Interviewer: The target is the acetyltransferase YpeA from Bacillota: MKIRKATTKDISGIIDLYTILFSDMAKLQPGYFKVAKQDDEFIRMIIENEDSDILIAYDTKIIGLALVQKQKTPPYNCLVEHNFAYLMDFVVEPVFRNKGIGKKLIESVKKWALEKDCKYIELNVLSQNDKAIALYKAMDFDEEMKTMRMKL

The starting minibinder is: MTLRSVKFAARELLAAISYAGRDWQNKFLKNALFFAHQLIKKLKREGDVELLRRFASEVKSLSPEAKEFLEKYAKSNGVDFKFEEYEEN

Structure prediction before any mutation:
């Protein structure tokens, strides 16, 4: 198993992983997410941009991904200016889960973020995703913000 | 950088601002802002005025406040962009 940056030759395998990710999200929150296919233009723009990458776990095929972007806090008067790495999407193929692949992908995200001079790594996770939350906490992520919703 | 990329970035920006408003922590707004300023940065570096004009046209429905915010966001990321240079009056 090897972790590397994606190229445009990887788009088909990345789309397959995104279908899994969107299916997982739809299962966790069916009122807000549905099964979908990721747009290939989205993937291409991430791969081709110098301040973003898709890190892929590869073993004869693509079995996991982490989409990372170098971002800057927006210029609101109340916000301290930081560069940070945004871990936008993260998925491991189900049959390869619980084998340390997710941990190795996150370690690669940390290395990527350090190489980009990012001050921290930030992500969003669905509240019902207990396994992902447990992994992030084990990798020293702390919960900083919560999104609250009142159904009417 | 292609016209397809310009249209994609513009569509994402319009949708994200409509959906997220002022919620800067929103995932879709973060991504749309990332695509927009990176597109502008690359197009300015390449001198592609035609695609910069097309981008401005594609997002012409943005409010003056949203346009000013994007200009400030791009500037904070090292990209000097003004809608007035690329828009028809």

All structures and binding effects here are computed, and none has been tested by experiment.

What happens when the binder's asparagine 31 goes to glutamine?

Designer: The modelled interaction is essentially unchanged. Asn31, on helix 2, hydrogen-bonds to the target's Gln69 and rests against its Met88. Glutamine, one carbon longer, keeps Met88 but trades the hydrogen bond for contact with target Phe42. The loss and gain may cancel, and the start remains the running best.

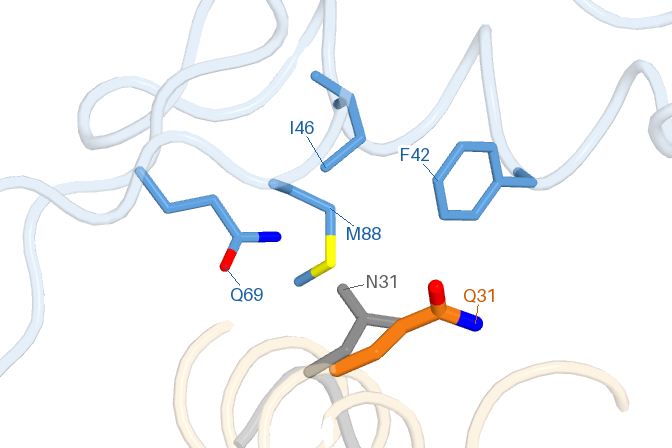
Asparagine 31 to glutamine, with the old side chain in gray, the new one in orange, and target Phe42, Ile46, Gln69 and Met88 in blue. Throughout, dashed lines are the polar contacts of just the one model drawn; a bond that most other predictions lack is treated as absent in the text.

Interviewer: And asparagine 31 to tyrosine?

Designer: That variant is predicted to bind far more weakly. It has no reliable placement on the target, so its contacts are unknown. My inference is that the space by target Gln69 and Met88 accepts either amide but not a bulky aromatic ring.

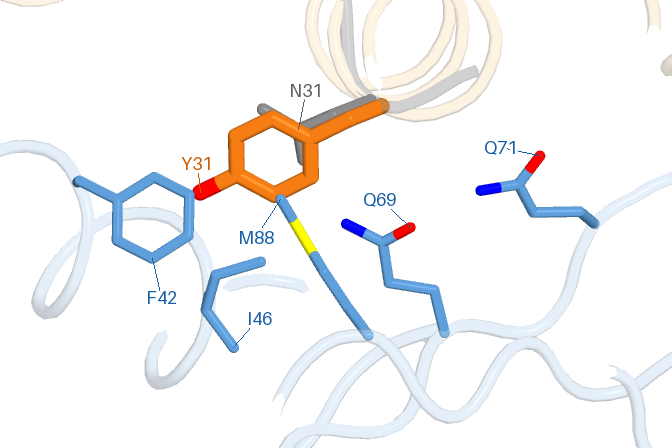
Asparagine 31 to tyrosine, overlaid on the earlier design's pose, near target Phe42, Gln69 and Met88.

Interviewer: Further along helix 2, what about phenylalanine 34 to tyrosine?

Designer: The modelled interaction gets much weaker. Phe34 lies against the target's Asn49, Asp51, Ser52 and Gln69. Those polar neighbors might seem to welcome a hydroxyl, but the tyrosine variant's binding geometry is uncertain. Perhaps the tip of the ring has no room for an extra atom.

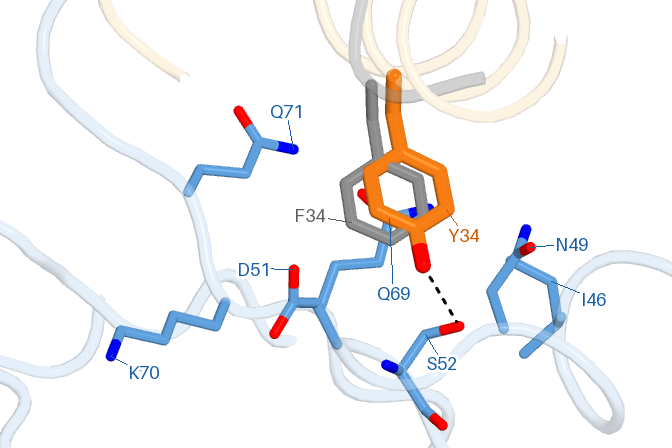
Phenylalanine 34 to tyrosine among target residues including Asn49, Asp51, Ser52 and Gln69.

Interviewer: How does glutamine 38 to phenylalanine fare?

Designer: It is about level with the running best by the score. Gln38, also on helix 2, hydrogen-bonds to target Asn49 and Asp51. Phenylalanine loses both bonds but still leans on Asn49, while the binder's Ser5 loses touch with target Met45. Those bonds appear dispensable, possibly because water can replace them. Gln38 stays.

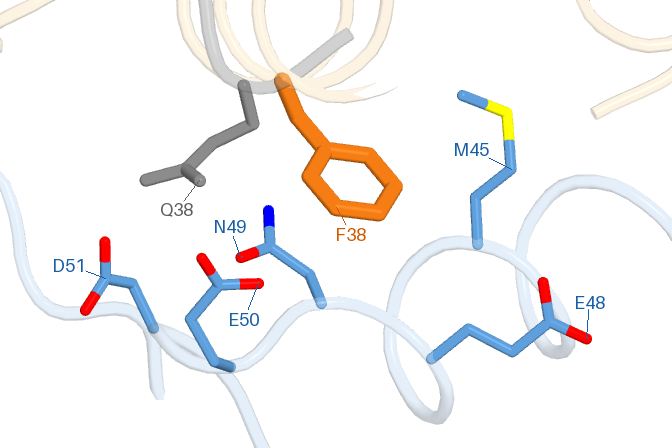
Glutamine 38 to phenylalanine beside target Met45, Asn49 and Asp51.

Interviewer: On helix 4, what does phenylalanine 69 to tryptophan do?

Designer: It is computed to be unfavorable. Phe69 covers Pro74, Pro75 and Tyr76 in a target loop, and proline rings make good partners for aromatic faces. Tryptophan is aromatic too, but gives no trustworthy arrangement of the complex. Its larger ring system may simply fit badly.

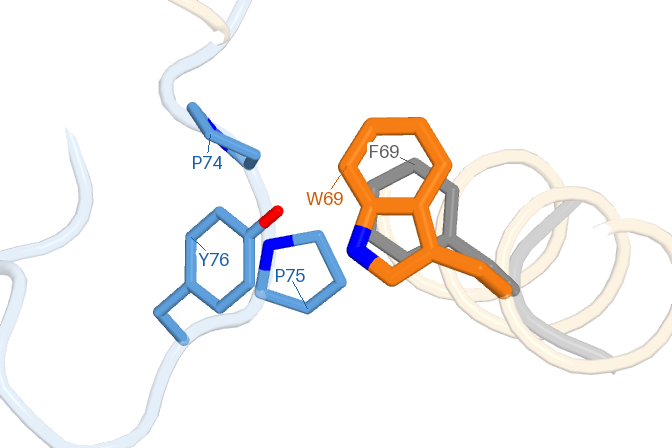
Phenylalanine 69 to tryptophan with target Pro74, Pro75 and Tyr76.

Interviewer: What about arginine 11 to asparagine, on helix 1?

Designer: Predicted binding hardly moves. Arg11 forms a salt bridge with target Asp39, whereas the shorter, neutral asparagine makes no lasting contact. That suggests the bridge contributes little, as is common for charge pairs exposed to water. The edit is not carried forward.

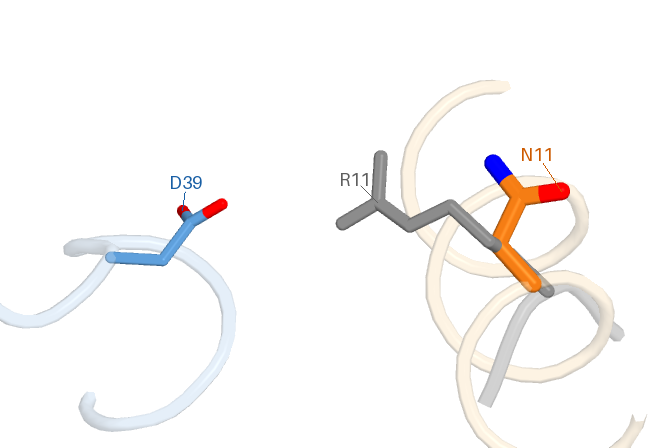
Arginine 11 to asparagine near target Asp39.

Interviewer: And the round with tyrosine 73 to aspartate?

Designer: That design is far inferior by the score. Tyr73, on helix 4, sits against target Pro74 and Pro75, while the aspartate variant cannot be placed with confidence. A small charged group is probably a poor substitute for a broad ring on this nonpolar surface.

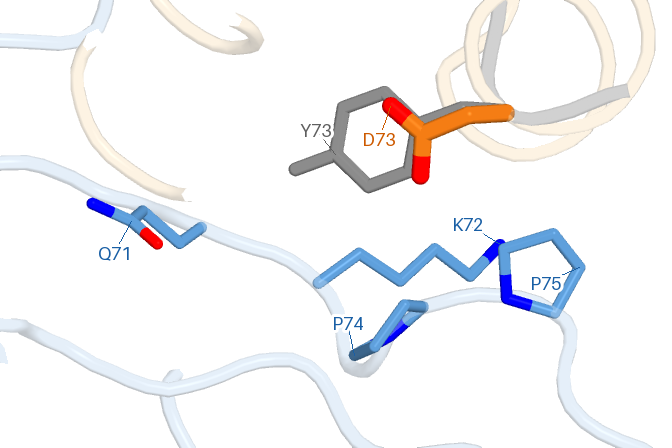
Tyrosine 73 to aspartate with target Gln71, Lys72, Pro74 and Pro75.

Interviewer: Back on helix 2, what comes of phenylalanine 35 to tyrosine?

Designer: The design is predicted to bind more weakly. Phe35 meets a hydrophobic patch formed by the target's Phe42, Met45 and Ile46. There is no dependable picture of the tyrosine's contacts, but burying a hydroxyl there without a hydrogen-bond partner would likely be costly.

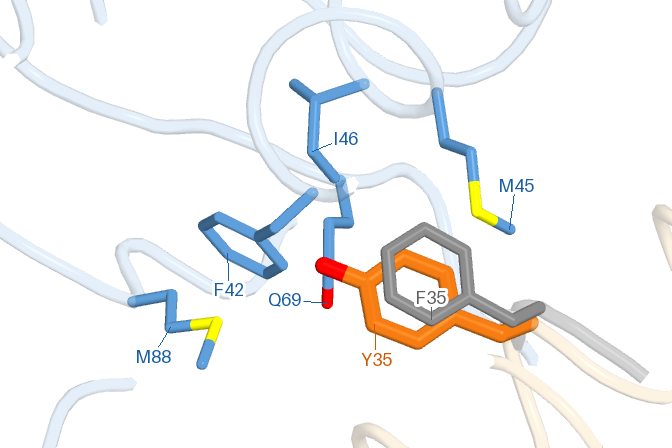
Phenylalanine 35 to tyrosine near target Phe42, Met45 and Ile46.

Interviewer: How about asparagine 77 to arginine?

Designer: The modelled interaction gets weaker. Asn77, on helix 4, only grazes the target's Lys72. Arginine would bring a long, positive side chain near that positive lysine, so repulsion is plausible, though the variant's position is too uncertain to confirm it. The start is still the running best.

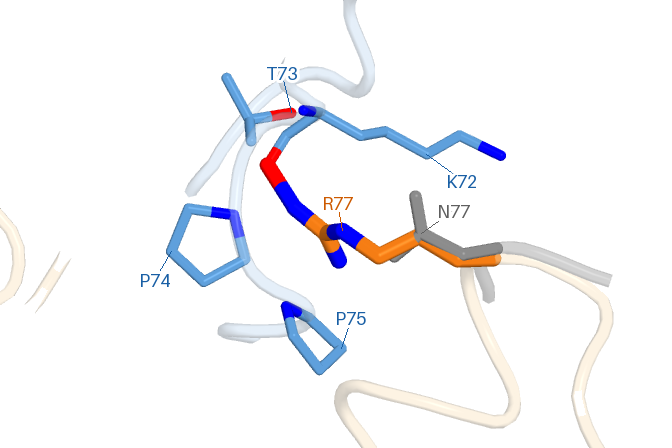
Asparagine 77 to arginine with target Lys72, Thr73, Pro74 and Pro75.

Interviewer: What happens with arginine 22 to methionine, in a binder loop?

Designer: This variant is predicted to bind more tightly and becomes the running best. Arg22 makes only a glancing contact with target Tyr76, whereas Met22 hydrogen-bonds to it through the binder's backbone. Since the bond does not use the methionine side chain, the effect may be indirect, with the loop settling closer to the target.

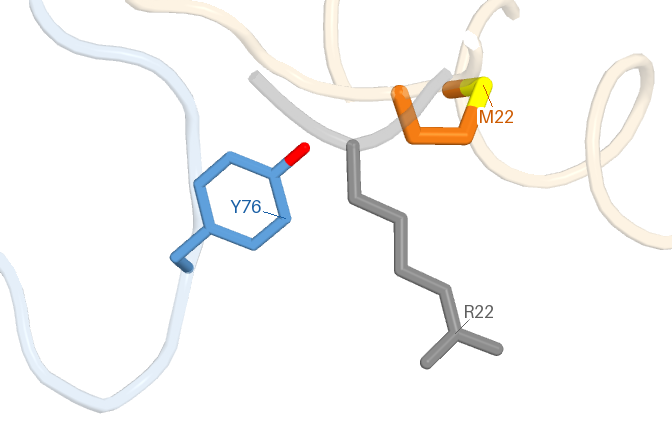
Arginine 22 to methionine beside target Tyr76.

Interviewer: With Met22 in place, what about the binder's lysine 72 to alanine?

Designer: It is computed to be neutral. Lysine and alanine at this helix 4 position both just brush target Pro75, so the long charged side chain seems to add little. The binder keeps its lysine.

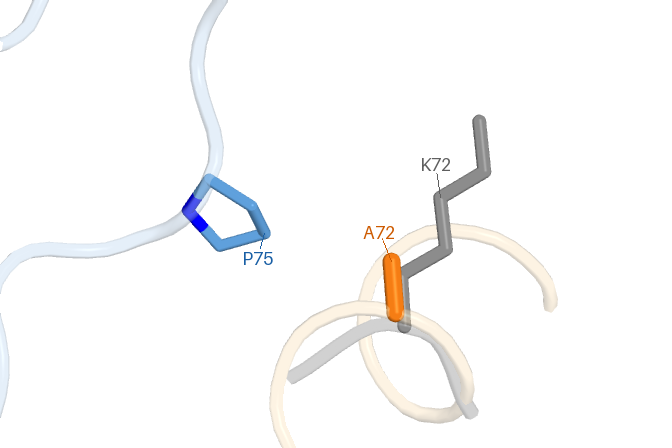
Binder lysine 72 to alanine near target Pro75.

Interviewer: What does phenylalanine 35 to tyrosine do in the Met22 design?

Designer: It is inferior by the score here too. Where phenylalanine touches target Phe42, Met45 and Ile46, tyrosine retains only Met45. The binder's Ser5 and Phe8 also lose contact with that methionine, and its Lys27 comes away from target Tyr86. The hydroxyl seems to disturb the fit well beyond its own position.

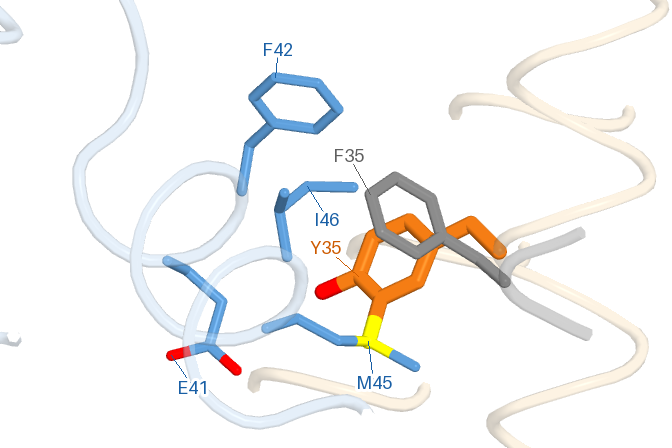
Phenylalanine 35 to tyrosine with target Glu41, Phe42, Met45 and Ile46.

Interviewer: And phenylalanine 35 to leucine?

Designer: The modelled interaction gets stronger, and Leu35 joins Met22 in the running best. Leucine holds on to target Phe42 and Met45 but gives up Ile46. Elsewhere, binder Asn31 gains contact with target Phe42, and binder Phe8 loses target Met45. That exchange alone does not explain the gain. Taken with the tyrosine rounds, it suggests the patch prefers a smaller, fully nonpolar side chain.

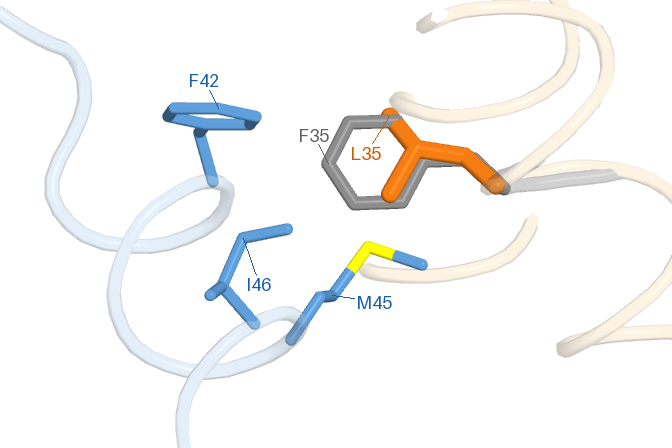
Phenylalanine 35 to leucine with target Phe42, Met45 and Ile46.

Interviewer: What about lysine 27 to arginine, on helix 2?

Designer: The two are roughly tied by the score. Both form a salt bridge with target Asp89, lie against target Met88 and hydrogen-bond to its backbone. Arginine lacks the lysine's contact with target Tyr86, at no evident cost. Either positive side chain seems to serve, and Lys27 stays.

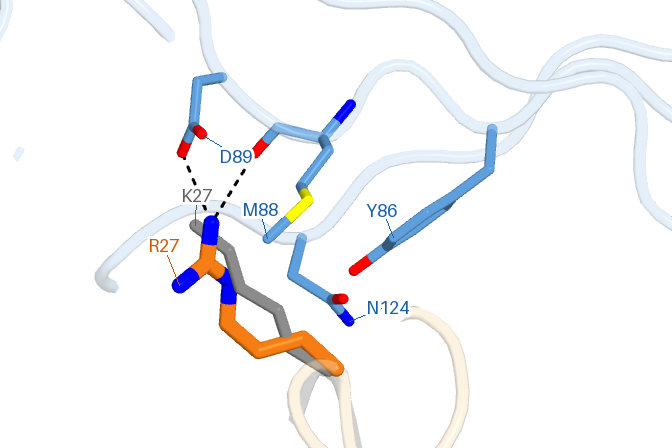
Lysine 27 to arginine with target Tyr86, Met88, Asp89 and Asn124.

Interviewer: How does the binder's lysine 72 to alanine fare alongside both Met22 and Leu35?

Designer: Again, predicted binding is much the same. Either residue only skims target Pro75. Binder Asn77 now rests on the target's own Lys72, while binder Arg11 loses its salt bridge to target Asp39. These shifts may be minor or may offset each other, and the edit is left out.

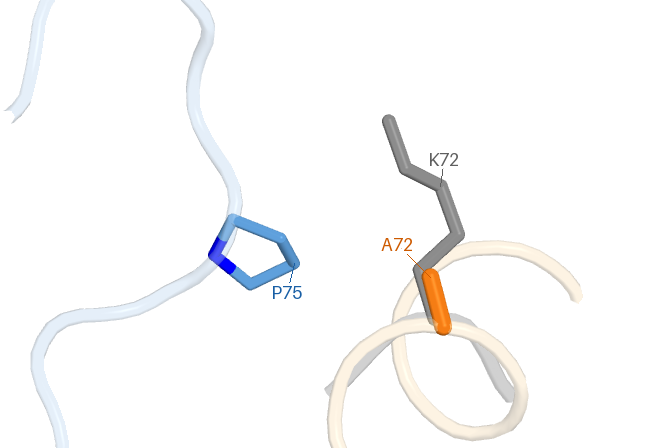
Binder lysine 72 to alanine, shown with target Pro75.

Interviewer: And leucine 29 to phenylalanine, on helix 2?

Designer: That edit is computed to be favorable and is carried forward. Neither residue makes a stable contact with the target, yet contacts appear elsewhere: binder Phe8 with target Met45, binder Lys30 with target Gln71, and added packing of binder Gln38 against target Asp51. The larger ring may adjust how the binder's helices sit together, presenting their outer faces better.

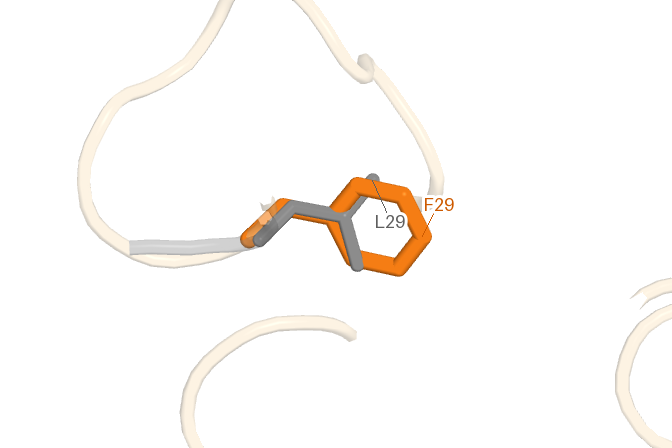
Leucine 29 to phenylalanine, with no target residue close enough to be drawn.

Interviewer: Which design is best overall?

Designer: The one combining Met22, Leu35 and Phe29. It is far superior to the start by the score, and its interface is predicted with confidence. Its sequence is: MTLRSVKFAARELLAAISYAGMDWQNKFFKNALFLAHQLIKKLKREGDVELLRRFASEVKSLSPEAKEFLEKYAKSNGVDFKFEEYEEN

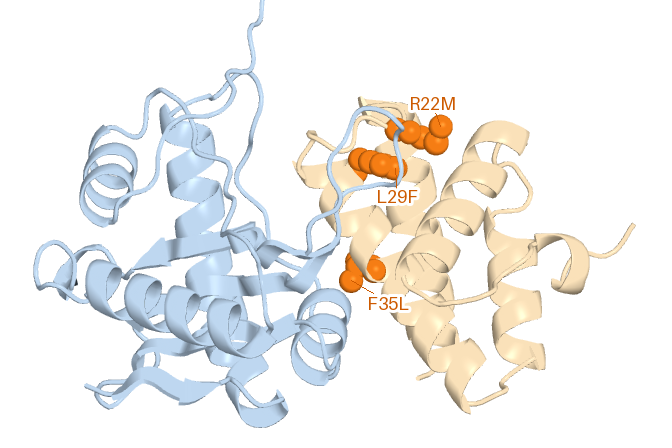
The final complex, with the target in pale blue, the binder in pale orange and the side chains that differ from the start as orange spheres.

Interviewer: So what does this target want from a binder?

Designer: The predictions favor closely fitted side chains along binder helix 2: an amide at 31 by target Gln69 and Met88, phenylalanine at 34, and leucine at 35 against target Phe42 and Met45. On helix 4, they favor the aromatic Phe69 and Tyr73 over the target loop around Pro74. They also prefer methionine at binder position 22, whose backbone bonds to target Tyr76, and phenylalanine at 29, which probably helps from within the binder.

Some polar contacts look more forgiving. Binder position 27 takes lysine or arginine opposite target Asp89, and the salt bridge at 11 or the hydrogen bonds at 38 can go with little predicted cost. What the predictions disfavor is ring bulk at 31, a larger ring at 69, an added hydroxyl at 34 or 35, aspartate in place of the ring at 73, and arginine at 77 beside the target's Lys72.